# Tuning a minibinder against a CspA-family cold shock protein

The target is a CspA-family cold shock protein from Rhodobacterales, or possibly one domain of it. The site lies across its β-strands and adjoining loops, and the binder is a helical protein of 75 residues.

Target sequence: MLGLVLWFNPEARVGMIWCDDQGPLAFLAPEVDLPHGREALDCGDQITFSVEMRDDVRYVRDVLSVTSAMGATDPREILAGYHSTREAESHLSIVA

Starting binder: SPEDERIARRPARLVLRRLAANGTDLAAGARRLLDNIDAFAEKQSPEIRRLFFEESPAFRRFVRRLREAAEALEN

Here is the predicted structure of the unmutated complex.
Amino acid sequence: MLGLVLWFNPEARVGMIWCDDQGPLAFLAPEVDLPHGREALDCGDQITFSVEMRDDVRYVRDVLSVTSAMGATDPREILAGYHSTREAESHLSIVA
Amino acid sequence: SPEDERIARRPARLVLRRLAANGTDLAAGARRLLDNIDAFAEKQSPEIRRLFFEESPAFRRFVRRLREAAEALEN
């Protein structure tokens, strides 16, 4: 399953994942290992993951890959996301 | 606080950017996400609910910004 990190608490190491099917959010629990020795996620990181259902809640079982956020200050990431960012910021300016 | 506002702007921006990139109706997509956030919150343990919703002013501002964005786009 593909998802976007919507929110991540680095102290508790818990995350809230917006799933690509636009269905229920997935919970990332502290015990879930991240690939390539990562210790944390950032808002906007894209992940591929397997899910497990417990009591009508989606849980992240395995994180298979992580793609860094387009809104980060890393120049390589900024160039990749430039067009989409400009359109989204236009809408945020109207609301904000 | 101004810091909470700054932290909240980034994820709100990312949501709208993702909806636009997918060709999703921005208002409908934002509403669906808000409903899913509420449902997620109701099913969490008290500890997790506290960490995300009660002890994070920035997260609450993020949710508020999404709500305001959805309302503005519907008008």

The target's strands present Leu4, Leu6, Trp7, Met16, Trp18 and Phe27, while its loops contribute Asp20, Gln22 and Leu25. All structures and binding effects described here are computed predictions, not experimental observations. Each step makes replacements in the parent sequence, meaning the best binder so far, and is compared with it.

## Step 1: R18K/S56T

Binder Arg18 rests against target Trp18, and binder Ser56 grazes target Trp7. Predicted binding is essentially unchanged, so the parent sequence stays. Lys18 keeps its tryptophan contact and forms a salt bridge with target Asp20, while Thr56 settles against Trp7, with no evident net benefit.

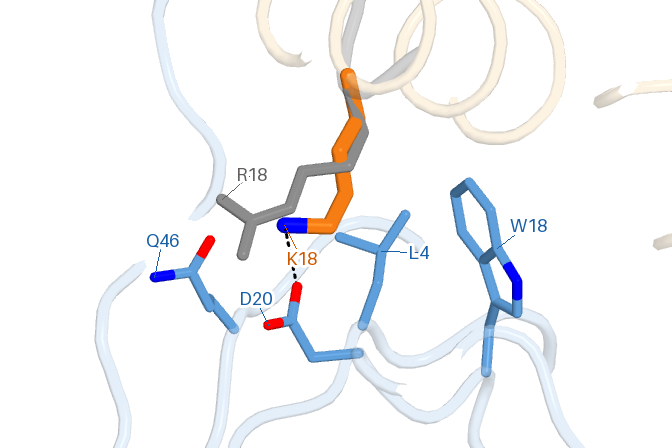
R18K near target Trp18 and Asp20, with the old binder overlaid on the new pose, the old side chain gray, the new one orange and target residues blue. Throughout, dashed lines are the polar contacts of just the one model drawn; the text goes by what most predictions agree on, which may be fewer bonds.

## Step 2: I37F/F52S

Binder Ile37 touches target Leu6 and Leu25, while binder Phe52 spans target Trp7, Val14, Gly15, Met16 and Phe27. The pair is predicted to weaken binding and is dropped. Phe37 retains only Leu25, and Ser52 hardly reaches the surface. Removing an aromatic ring from this hydrophobic patch is a likely cause, although neither replacement is tested alone.

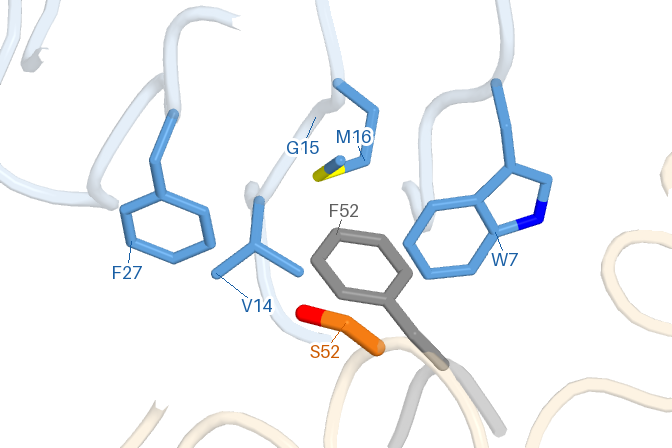
F52S beside target Trp7, Val14, Met16 and Phe27.

## Step 3: R18N/R65Y

Binder Arg18 lies on target Trp18, and binder Arg65 just brushes target Ala96. These replacements leave predicted binding about the same and are not kept. The pose shifts: Asn18 meets target Trp18 and Leu79, Tyr65 finds no lasting partner, and binder Arg13 loses its salt bridge to target Glu89.

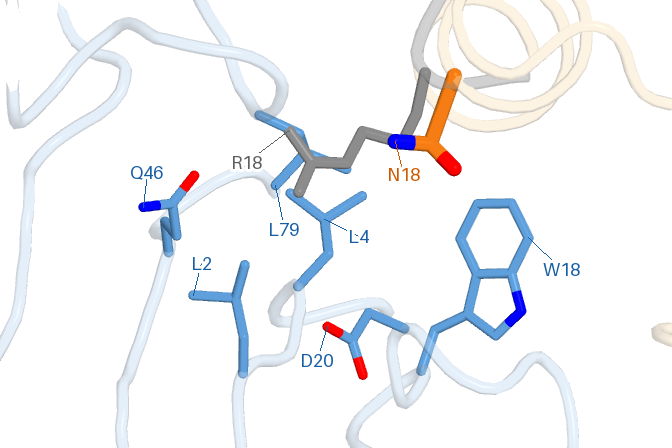
R18N with target Trp18, Asp20 and Leu79.

## Step 4: L14F/L16F

In helix 1, binder Leu14 contacts target Cys43 and Gly44, and binder Leu16 contacts target Leu92. Little change in binding is predicted, and the parent sequence stands. Both phenylalanines keep those partners, and Phe14 also reaches target Met70, so extra bulk seems to be accommodated without reward.

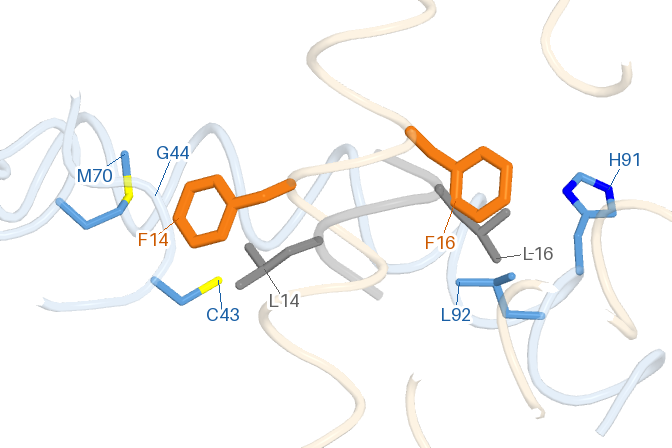
L14F/L16F near target Cys43, Gly44, Met70 and Leu92.

## Step 5: L19A

Binder Leu19 sits against target Trp18. Shortening it is predicted to be roughly neutral, and leucine stays. Ala19 loses the contact, but others appear, including binder Arg10 with target Cys43 and binder Arg18 with target Leu4, which may compensate.

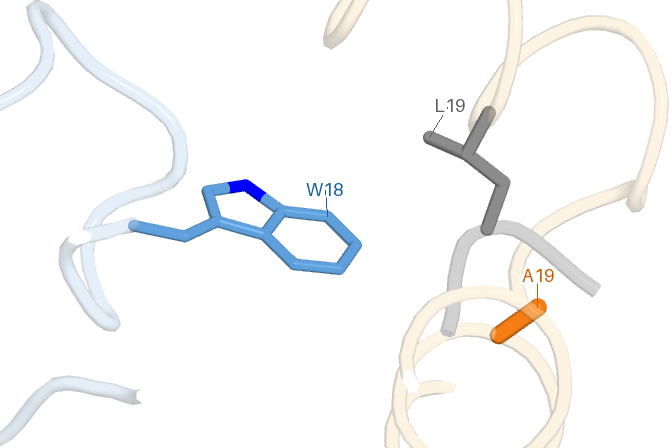
L19A beside target Trp18.

## Step 6: R32Q

Binder Arg32, in helix 2, only skims target Gln22. Predicted binding holds level, and the replacement is set aside. The new glutamine makes an equally marginal contact, which probably explains the indifference.

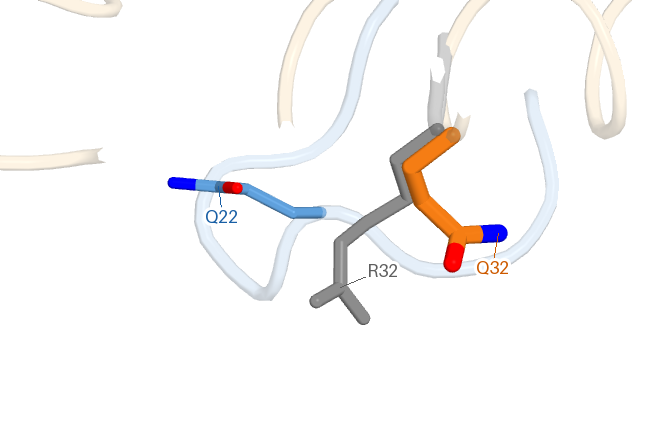
R32Q beside target Gln22.

## Step 7: L14A

Binder Leu14 leans on target Cys43 and Gly44. Alanine makes no clear difference to predicted binding and is not adopted. The pose shifts, bringing Ala14 against target Leu4 and separating binder Arg13 from target Glu89. Together with step 4, this suggests that size matters little here.

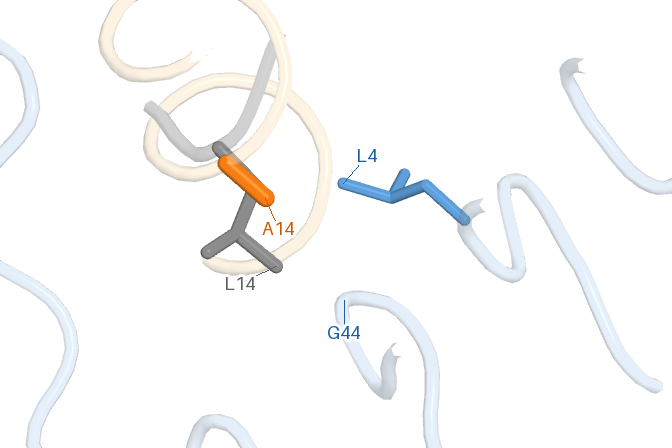
L14A near target Leu4 and Gly44, with the old binder overlaid on the new pose.

## Step 8: P11L

Binder Pro11, within helix 1, touches target Trp7 and Cys43. The replacement is predicted to strengthen binding and enters the parent sequence. In a shifted pose, binder Leu11 and Phe59 both meet target Leu6, and binder Arg18 reaches target Leu4. Target Trp7 trades binder Ile7 and Phe62 for Ser56. Leucine offers more hydrophobic surface and restores the backbone NH that proline lacks, so better packing and a more regular helix are both plausible reasons.

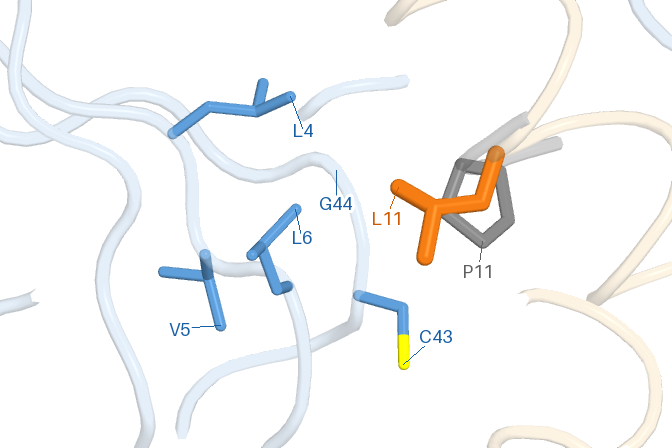
P11L near target Leu4, Leu6 and Cys43, with the old binder overlaid on the new pose.

## Step 9: S56K/A58V

Binder Ser56 and Ala58 both touch target Trp7, the serine also through a hydrogen bond. Binding is predicted to stay much as it is, so neither replacement is retained. Lys56 and Val58 still contact the ring, but that hydrogen bond disappears. A new backbone hydrogen bond between binder Leu51 and target Asn9 may offset it.

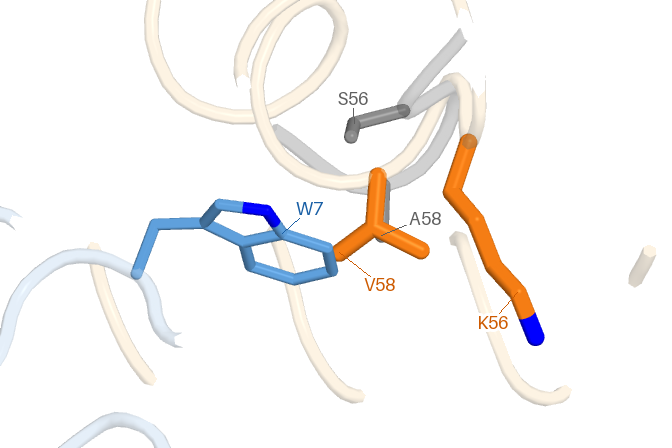
S56K/A58V around target Trp7, with the old binder overlaid on the new pose.

## Step 10: F40Q

From helix 2, binder Phe40 covers target Met16, Leu25 and Phe27. The predicted effect is negligible, and phenylalanine remains. Gln40 holds only Met16, but binder Gln44 now lies against Phe27, perhaps filling in for the missing ring.

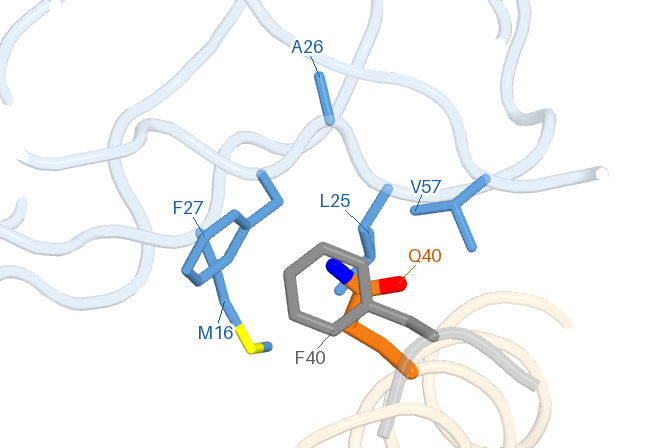
F40Q facing target Met16, Leu25 and Phe27.

## Step 11: N22Q/D38E

Binder Asn22 scarcely reaches target Gln22, and binder Asp38 has no stable target partner. Together the replacements are predicted to strengthen binding, and both are carried forward. Binder Gln22 hydrogen-bonds to target Gln22 and the backbone of target Asp20, although binder Phe52 loses some packing. Glutamine's extra methylene plausibly brings its amide within reach of the loop. Glu38 stays off the interface but may favor helix 2, so the credit cannot be assigned.

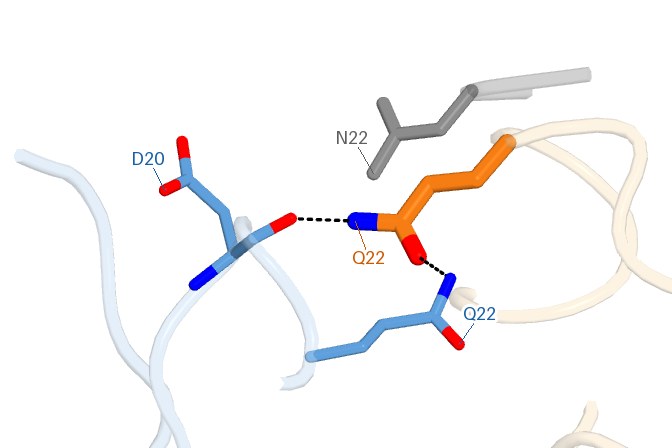
N22Q beside target Asp20 and Gln22.

## Step 12: Q44S

Binder Gln44, in the loop after helix 2, lightly touches target Phe27 and Val57. Serine is predicted to weaken binding greatly and is rejected. Ser44 loses those contacts, and farther away binder Gln22 loses its bond to the target Asp20 backbone while binder Leu51 leaves target Trp7. The local loss seems too small for the effect, suggesting that this loop helps position the helices.

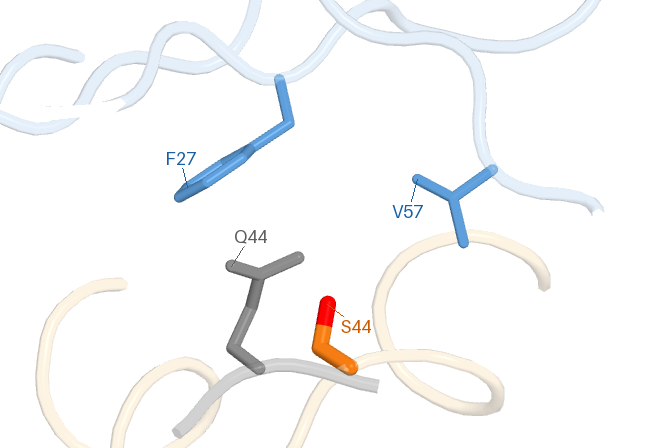
Q44S near target Phe27 and Val57.

## Step 13: A20M/A69Q

Binder Ala20 makes no persistent contact, and binder Ala69 grazes target Val95. Predicted binding weakens, so both alanines stay. Neither new side chain engages the target, and binder Ser56 even gains a hydrogen bond to target Trp7. The contacts do not explain this result.

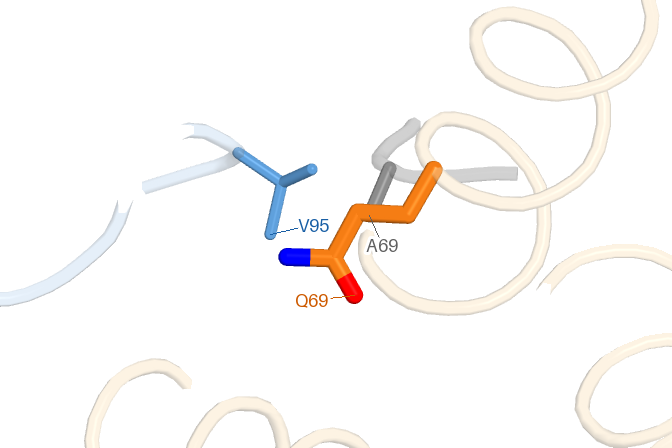
A69Q near target Val95.

## Step 14: R10E/F40N

Binder Arg10 touches target Met70, while binder Phe40 lies over target Met16, Leu25 and Phe27. This combination is predicted to weaken binding and is discarded. Glu10 keeps Met70, whereas Asn40 retains only Leu25. Because glutamine is tolerated in step 10, losing the ring is not a sufficient explanation. The shorter asparagine, the charge reversal or both may be responsible.

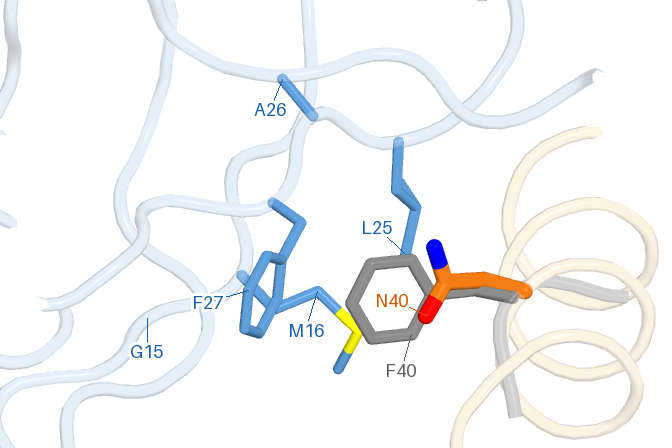
F40N facing target Met16, Leu25 and Phe27.

## Step 15: L11A/Q22N

Binder Leu11 contacts target Leu6, and binder Gln22 hydrogen-bonds to target Asp20 and Gln22. A large weakening of binding is predicted, and the parent sequence is retained. Ala11 meets target Trp7 instead, and Asn22 loses the hydrogen bonds. This fits a need for reach at these positions, though their shares cannot be separated.

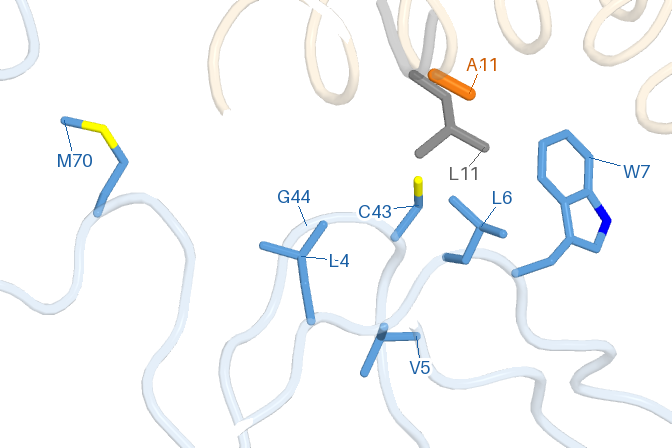
L11A near target Leu6, Trp7 and Cys43.

## Step 16: R61I

Binder Arg61, in helix 4, has no consistent target contact. Isoleucine is predicted to weaken binding and is not kept. It also stays clear of the target, yet the pose shifts, breaking hydrogen bonds from binder Gln22 to the target Asp20 backbone and from binder Thr24 to target Gln22. The effect is presumably indirect, perhaps because a β-branched hydrophobic residue suits this helical position poorly.

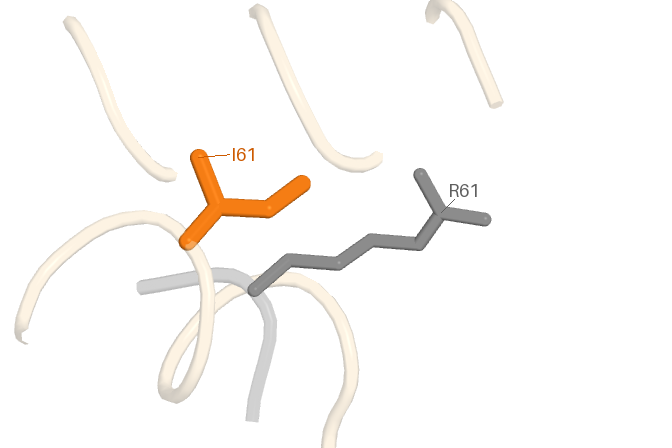
R61I, with no target residue close enough to draw.

## Step 17: F53E

Binder Phe53, in helix 3, touches target Met16 in the starting design but has no regular partner in the current parent sequence. Glutamate is predicted to strengthen binding and is adopted. Glu53 has no partner either, while binder Lys43 and Ile48 lose packing against target Asp56 and Phe27, respectively. The contacts offer no explanation, though a charged residue may suit this position if it faces solvent.

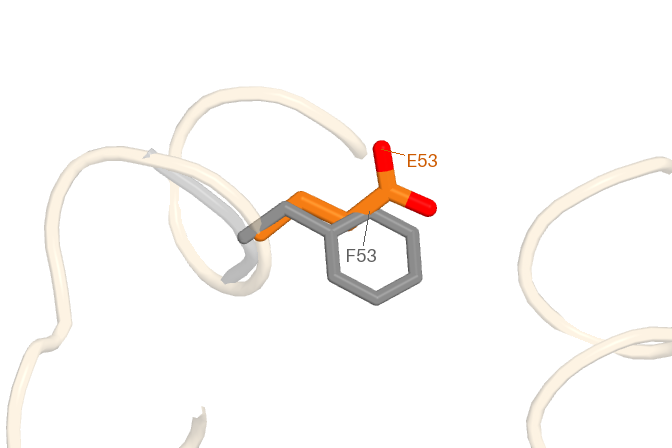
F53E, with no target residue near enough to show.

## What this target wants from a binder

The best design carries P11L/N22Q/D38E/F53E. It is predicted to bind far more strongly than the starting binder, and its interface is modelled with confidence.

Final binder: SPEDERIARRLARLVLRRLAAQGTDLAAGARRLLDNIEAFAEKQSPEIRRLFEEESPAFRRFVRRLREAAEALEN

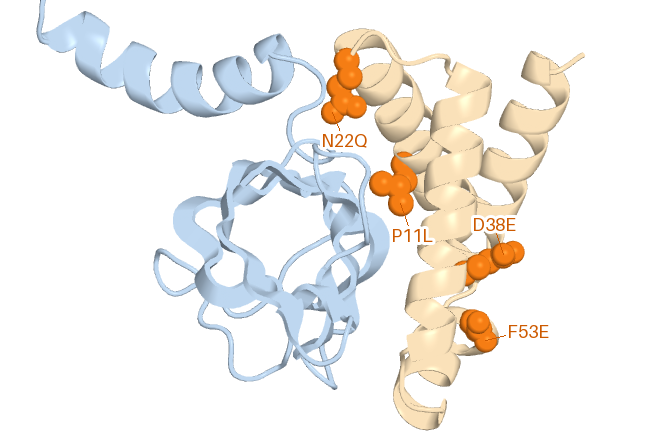
The final complex, with the target pale blue, the binder pale orange and side chains that differ from the start as orange spheres.

The predictions favor hydrophobic coverage of the strands. Binder Leu11 and Phe62 cover target Leu6, binder Phe52 and Phe59 cover target Trp7 and Met16, and binder Val15, Leu19 and Leu33 surround target Trp18. Binder Ile37 and Phe40 extend this surface to target Leu25. Of these, leucine at position 11 has the most direct support.

At the target's Asp20 to Gly23 loop, the predictions favor polar side chains that can reach it: binder Gln22, Thr24, Arg32 and Asn36 all form hydrogen bonds there. They also favor binder Gln44, Glu53 and Arg61, despite little or no direct contact.

Binder positions 14, 18, 19, 32 and 56 tolerate the replacements tried, and extra contacts alone do not ensure stronger predicted binding. The predictions argue against Ser44 and Ile61 in the binder. Less certainly, because the evidence comes from paired replacements, they also argue against shortening positions 11 and 22, placing serine at 52 or asparagine at 40, and enlarging the alanines at 20 and 69.